Designing a minibinder for a Xanthomonas DUF4369 domain-containing protein

Target sequence: MRGSLSLQRLLPLALLALACGAGAAPPTPGVYLADGGDRLDVARDADGLGFSLDVTGANGHTCALDGTLQGELGFTRAHDDDPASLCRTRLHAEGDAIRVEALTPDSCRDYCGARAWFEGDYRRAAPACVPEAAEATRARFLRQYQAKDYANAERTLAALLDGCGKTLFWLDAAQVRTDLALTQYHLGDRAGCLRTLAPVLERAGSGAEDVRNSLPPSDADGFLPIARAAWHNAALCKAPPR

Starting binder, 76 residues: MTKKEEYELLSIQVREFLEEYSAKPGLSPRSQYLLLSLEAELKNFEESFGKNPSSRLIERFERSFERFKRLMERLD

A model of the two together, with the target as the first chain:
């Protein structure tokens, strides 16, 4: 019985330790967005690295959870000191993206409404596409539009839609398109107006009944004001000049 | 505190939140949608509690309300 068995045992343990030490790098601080505007924040504070997830699903259902990160492993706080309610996640960083997975999906459901879920890919937001920056851009558009500076108003919203459209919440994107189209109408660009409206009009159909029949109740209620503006603006842009 | 008292306090808290936020100017479509959704959820909660009072209903709705508050506060 030479030390070959002891060396074999020590060698596997050393390899396991090295494999553990060579694990994935933790996510870096920043704002990360999924398509449609679901949000992951990674931030460092006095207690170390933390995360938060804010998700909006169908019919107004939401996820909201936050916790601490140890490497790529996320830990929320248990409800009412029940360890079974702890939601454990993996935030795997790969390039400018983070893949979010629920490691304990049964307990993670407690942080979500039935029609919302947070797993998926979140990409680091360009500075202009961070939700707060997008809102500031829409406020700038409104000031330009109210001042009848339609050329700058068009450039402002077109840049937002072109750069950030995939990560805007779908109602915000629809409003941006509807406002941009009306701005294009004021510039005499009726063809541009109708092109900009087309995705909104496709979803809206021909009237409020189509909207209510094709969407969950809260989604229909949120969309109807935008659909009515889109129908109005489409009529403006279809009307003969003069 | 009784289930009924917890129910009444939670309903008041949610209505006060809805009133406060709906009075804010310049809300985005997403923010308006979240308020509409919370209002509908409050109605459903009150109907469900009236039919079958339950601590579970209170707990579920309280967690849902905390999610809405968090989302709305971040959008402001």

Binder helix 2 lies across a target patch that includes the hydrophobic F169 and L171 and the acidic D219 and D221. Helix 3 runs over target strands carrying D41, D54, T62, A64 and D66. All structures, and all verdicts on whether binding rises, falls or holds, come from computation rather than measurement. Each variant makes replacements in the binder and is compared with the working design, the best so far.

1. Problem: Is the Y33H variant a weaker or stronger partner for the target? Solution: Neither, by prediction. Y33, in helix 2, rests against the target's T56, G60, F169, L171, S218 and D219, hydrogen bonding to D219 and the G60 backbone. The smaller histidine keeps only L171 and the D219 bond. New bonds from binder S37 to the target's N59 and G60 backbone may compensate. Y33 stays.

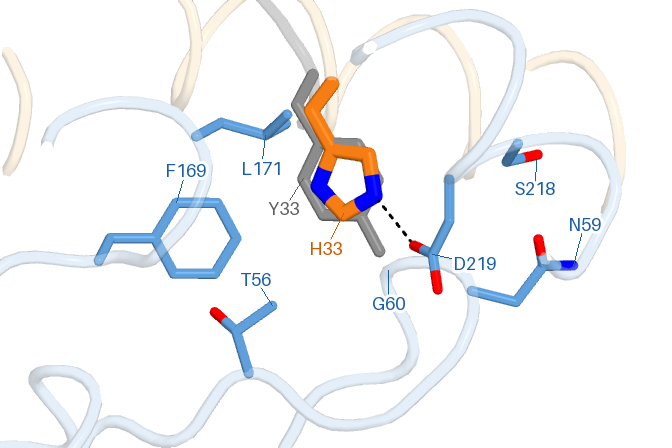
Y33H beside target G60, L171 and D219, with the old side chain gray, the new one orange and target residues blue. Each close-up shows one of several predicted models, with close polar atoms joined by dashes; a bond that most other predictions lack is treated as absent in the text.

2. Problem: Is the P29S variant expected to keep, gain or lose binding? Solution: It is expected to lose a great deal. P29, in helix 2, nestles against the target's L171, D172, Q175 and I226, whereas serine reaches only L171. A small polar side chain probably covers this partly hydrophobic spot poorly.

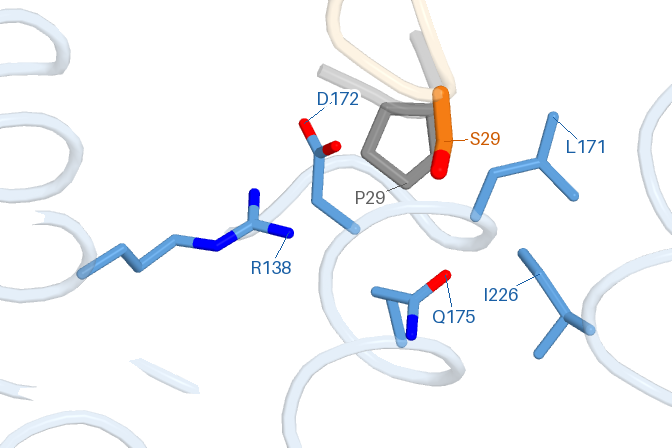
P29S with target L171, D172, Q175 and I226.

3. Problem: With Y33F in the binder, would the complex be more or less stable? Solution: About equally stable, as modelled. Phenylalanine preserves the ring's packing but cannot hydrogen bond to the target's G60 or D219. The hydroxyl therefore seems dispensable, and the working design is unchanged.

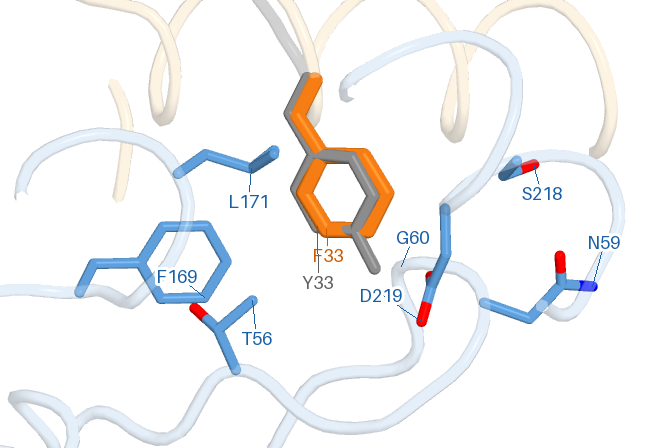
Y33F among target G60, F169, L171 and D219.

4. Problem: How does F68Y change affinity for the target? Solution: It raises the predicted affinity. In helix 3, F68 leans on the target's T62. Tyrosine keeps that contact and adds a hydrogen bond to the G60 backbone, while binder S37 gains bonds to the N59 and G60 backbone. The hydroxyl plausibly helps by satisfying an exposed backbone group. F68Y enters the working design.

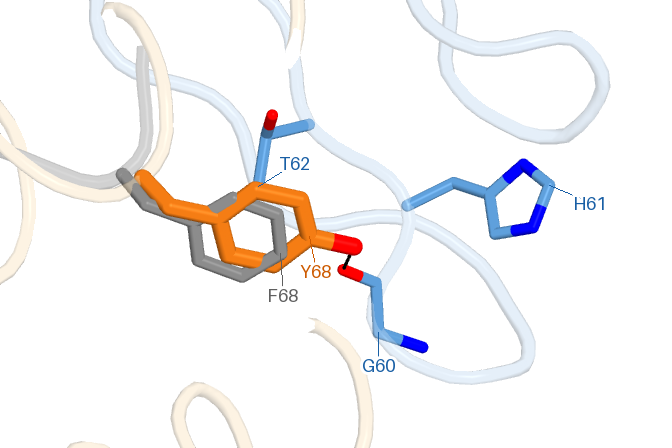
F68Y next to target G60, H61 and T62.

5. Problem: Does the P29V variant outperform the working design at binding? Solution: Yes, it is predicted to. Valine touches the target's L171 and Q175, giving up proline's contacts with D172 and I226. Binder E41 gains contact with target H61, but binder R30 and Y33 lose some hydrogen bonds. The contacts do not readily explain the gain, though a branched hydrophobic group may suit L171. P29V is carried forward.

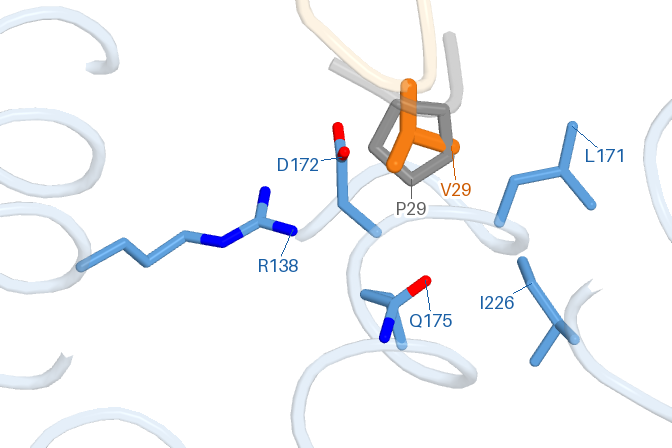
P29V with target L171, D172, Q175 and I226.

6. Problem: Is the L36I variant a weaker or stronger partner? Solution: Apparently neither, in the model. L36, in helix 2, lies against the target's D221, and isoleucine also reaches S218. This extra contact with a polar surface seems worth little, and L36 stays.

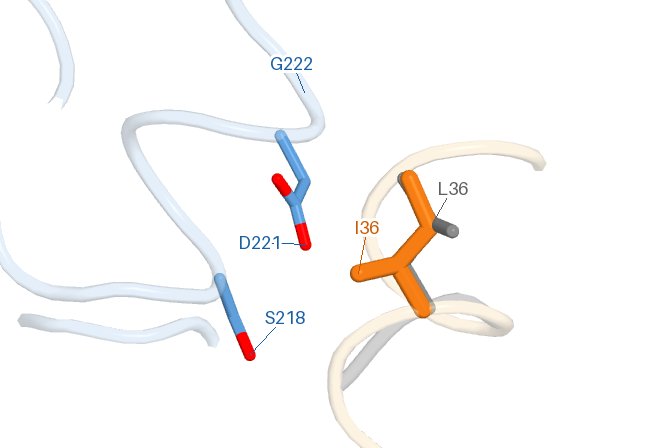
L36I near target S218, D221 and G222.

7. Problem: Should the L36D/E41R/R63Y/R67E variant keep, gain or lose binding? Solution: It is predicted to lose heavily. No reliable bound arrangement emerges, so only the old contacts are known. Binder L36 meets target D221, E41 bonds to H61, and R63 touches H79. Binder R67, in helix 3, bonds to T62 and stretches along C63, A64, Y111 and C112. New acids at 36 and 67 could be repelled by this acidic site, but no single replacement can be blamed.

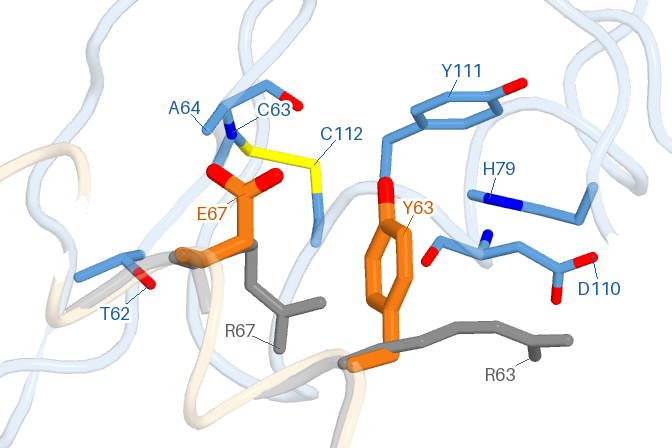
R67E and R63Y, laid onto the earlier design's pose, with target T62, H79 and Y111.

8. Problem: Would Y33R/R63Q/R67F/R70Y make the complex more or less stable? Solution: Far less stable, by prediction, and the binder's placement is uncertain. The variant removes the ring beside target F169 and L171, the arginines at H79 and T62, and binder R70's salt bridges to D54 and D66. Losing anchors on both helices is a plausible cause, though their shares cannot be separated.

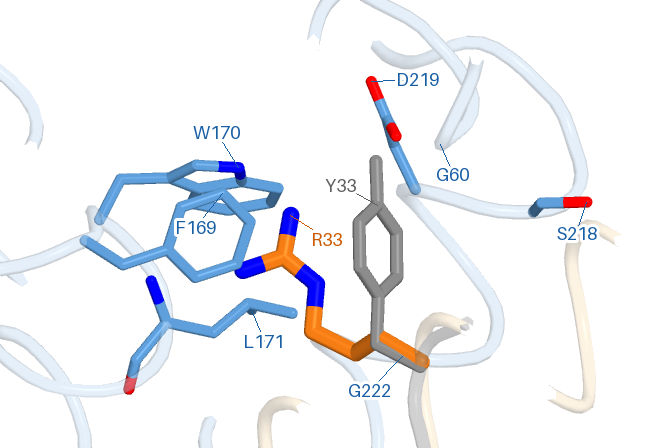
Y33R, laid onto the earlier design's pose, with target F169, L171 and D219.

9. Problem: What does R30F/L36A/R67Y/R74S do to affinity? Solution: It sharply lowers the predicted affinity, leaving no trustworthy model of the complex. In the working design, binder R30 bonds to target T56 and touches F169, while R74, near the end of helix 3, pairs with D41 and D54. Removing these arginines and R67 probably costs polar and charge interactions, and alanine at 36 has less reach toward target D221. Individual effects remain unresolved.

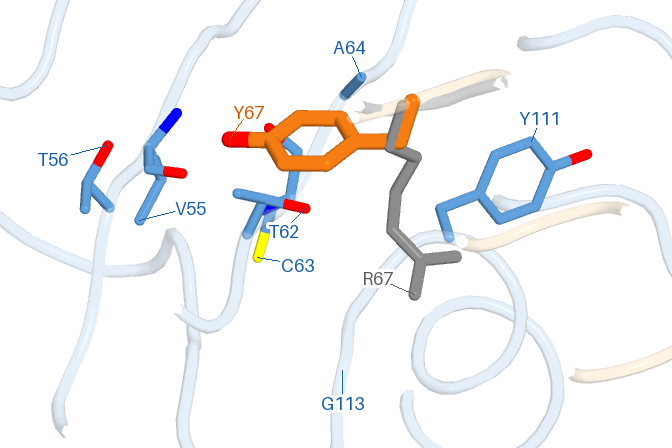
R67Y, laid onto the earlier design's pose, with target T62, A64 and Y111.

10. Problem: Does the V29I variant bind better than the working design? Solution: No, the two are expected to perform alike. Isoleucine meets the target's L171 and Q175 just as valine does, so its extra carbon seems to add nothing. V29 stays.

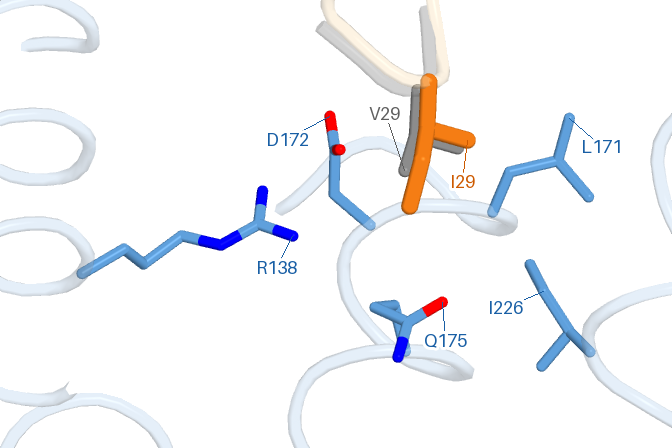
V29I beside target L171 and Q175.

11. Problem: Does A40Y make a weaker or stronger partner? Solution: Neither, the prediction suggests. A40, in helix 2, only grazes the target's S218. Tyrosine reaches P217, while binder R63 loses contact with target H79. The exchange appears to bring no net benefit, and A40 remains.

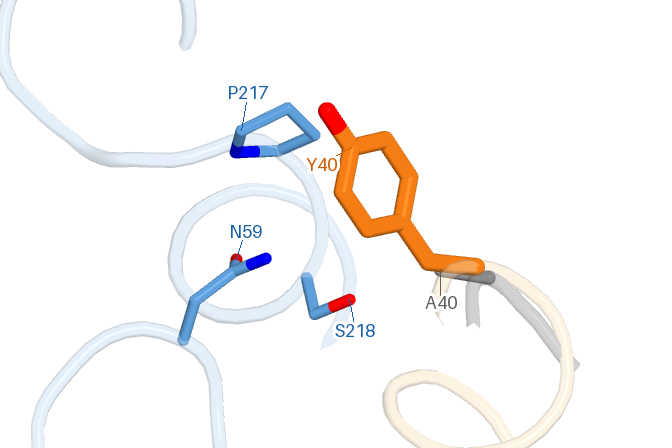
A40Y near target N59, P217 and S218.

12. Problem: Is the R70Y variant expected to keep, gain or lose binding? Solution: It is expected to lose binding. R70, in helix 3, forms salt bridges with the target's D54 and D66 and hydrogen bonds to the L53 and L65 backbone. Tyrosine retains only the contact with A64, and binder E41 also lets go of target H61. A neutral ring presumably cannot replace a positive charge between acids.

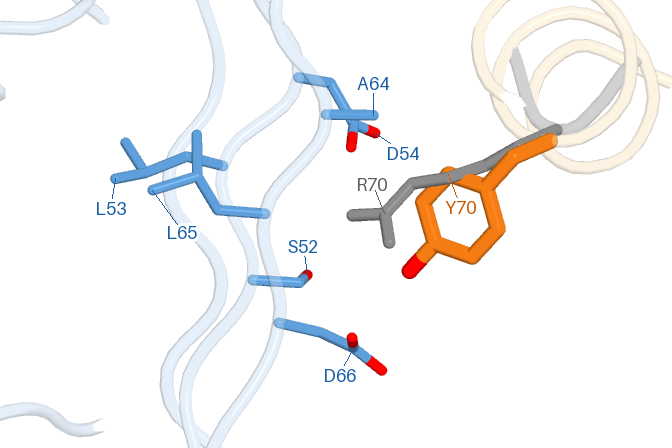
R70Y with target D54, A64 and D66.

13. Problem: If R67E went into the binder, would the complex be more or less stable? Solution: Much less stable, as computed. Glutamate keeps a hydrogen bond to the target's T62 and touches A64, but loses the T62 backbone bond and the packing along C63, Y111 and C112. Binder R63 shifts from target H79 to the D110 backbone. Arginine's length and charge probably both matter here, and this replacement alone could account for the loss in variant 7.

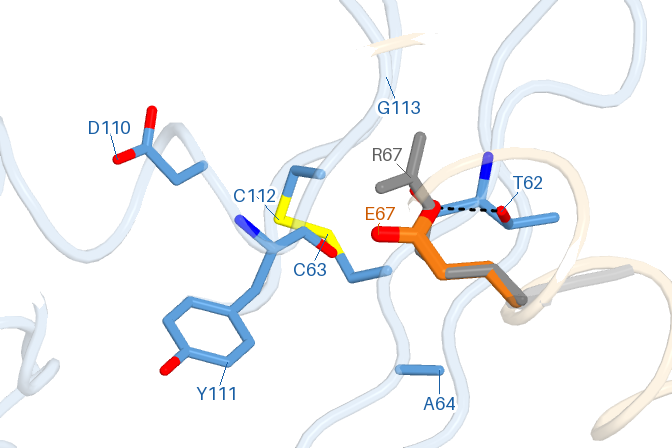
R67E with target T62, C63, A64, Y111 and C112.

14. Problem: How does L71H change affinity? Solution: It leaves the predicted affinity about the same. L71, in helix 3, sits against the target's D54 and T62. Histidine keeps these contacts and bonds to the V55 and C63 backbone, while binder Y68 loses its contact with T62. The cost of burying a polar ring may cancel the new bonds. L71 stays.

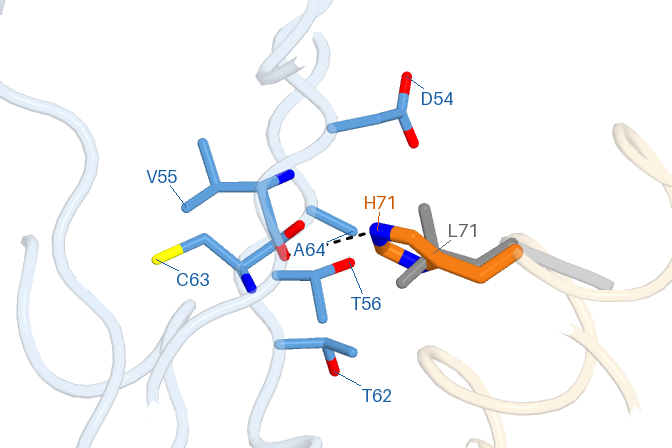
L71H over target D54, V55, T62 and C63.

15. Problem: Does V29A/Y33F/E41G/R63K outperform the working design? Solution: No, its predicted binding is far weaker. A29 touches the target's L171 and D172, with a backbone bond to D172, but loses Q175. F33 keeps the ring packing without the hydrogen bonds, and G41 and K63 lose steady contact with target H61 and H79. Y33F alone was neutral in an earlier background, so suspicion falls on the other replacements or the combination. Glycine may also loosen helix 2.

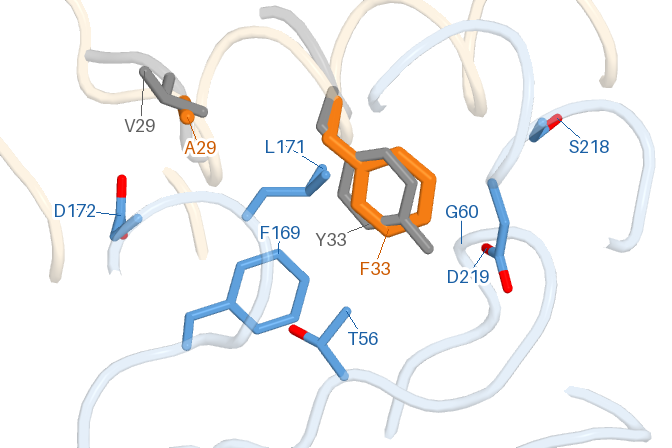
Y33F and V29A with target F169, L171, D172 and D219.

16. Problem: Is the R30H/L36I/S37A/L71I variant a weaker or stronger partner? Solution: Stronger, by prediction. H30 preserves arginine's bond to the target's T56 and its contact with F169. I36 adds S218, A37 stays against G60 without serine's backbone bonds, and I71 keeps D54 and T62. Binder E41 loses target H61, and binder R74 stops touching the like-charged R39. The contacts offer no clear explanation, although alanine may steady the helix. L36I alone was neutral, and the others are not isolated. All four enter the working design.

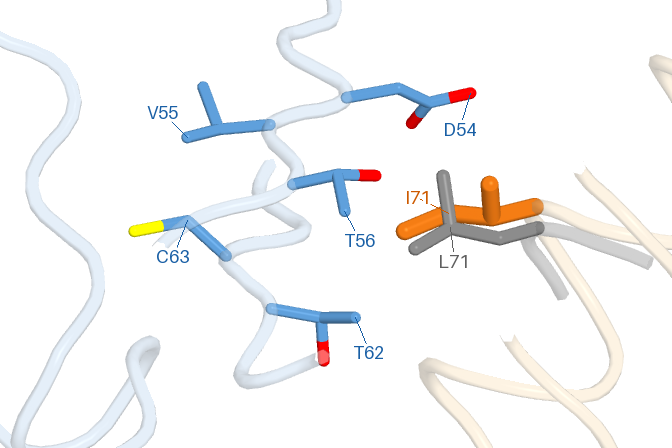
L71I against target D54, T56 and T62.

17. Problem: Should the A23P variant keep, gain or lose binding? Solution: It is expected to keep it. Position 23, in binder helix 1, has no lasting contact with the target as either alanine or proline, which probably explains the indifference. A23 stays.

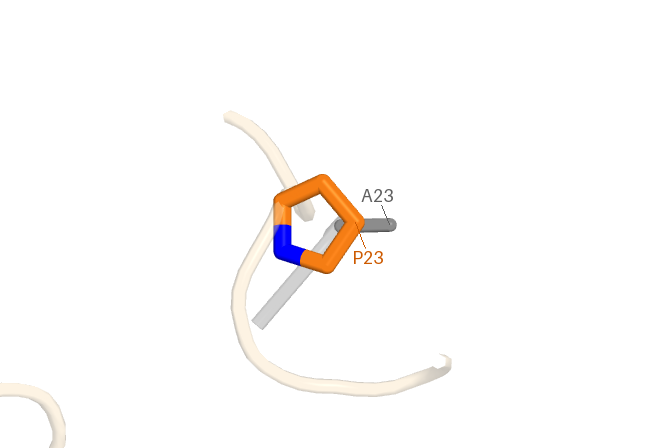
A23P, with no target residue close enough to be drawn.

18. Problem: Would A40Y make the current working design's complex more or less stable? Solution: About equally stable, as modelled. Where alanine brushes the target's S218, tyrosine now lies against P217, S218 and D221 and hydrogen bonds to D221. As in variant 11, added contact at this position brings no predicted gain, perhaps because it remains exposed to water. The replacement is not kept.

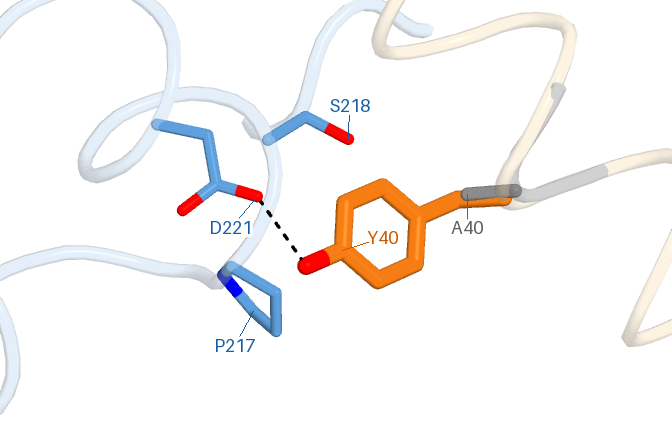
A40Y with target P217, S218 and D221.

The best design overall is variant 16, which carries P29V/R30H/L36I/S37A/F68Y/L71I. Its predicted binding is far better than the starting binder's, and its interface is modelled with confidence.

Final sequence: MTKKEEYELLSIQVREFLEEYSAKPGLSVHSQYLLIALEAELKNFEESFGKNPSSRLIERFERSFERYKRIMERLD

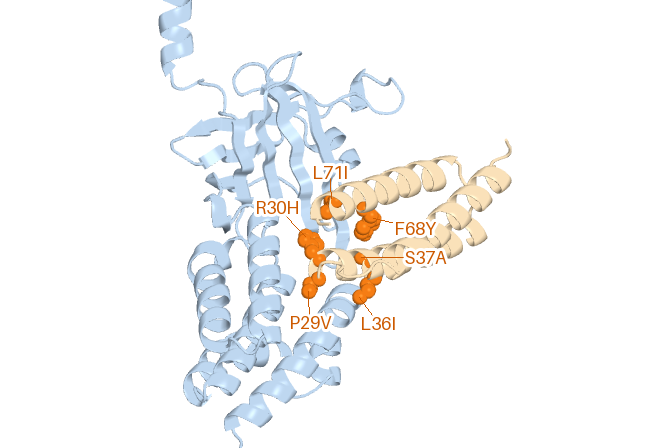
The whole final complex, with the target pale blue, the binder pale orange and side chains that differ from the start as orange spheres.

What does this target want from a binder? On helix 3, the predictions favor arginine at 67, reaching from the target's T62 to Y111 and C112, and arginine at 70, between D54 and D66. Binder R74 pairs with target D41 and D54, though it is never tested alone. Tyrosine is preferred to phenylalanine at 68, where it can bond to the target's G60 backbone. Position 71 accepts leucine, isoleucine or histidine.

On helix 2, the predictions favor a branched hydrophobic residue, valine or isoleucine, at 29 against the target's L171. Tyrosine, phenylalanine and histidine all serve at 33, beside the same leucine. Binder H30, I36, A37 and I71 are favored as a set.

The predictions argue against serine at 29, glutamate at 67, tyrosine at 70 and replacing several interface arginines together. Extra contacts do not by themselves improve predicted binding, as tyrosine at 40 and histidine at 71 show.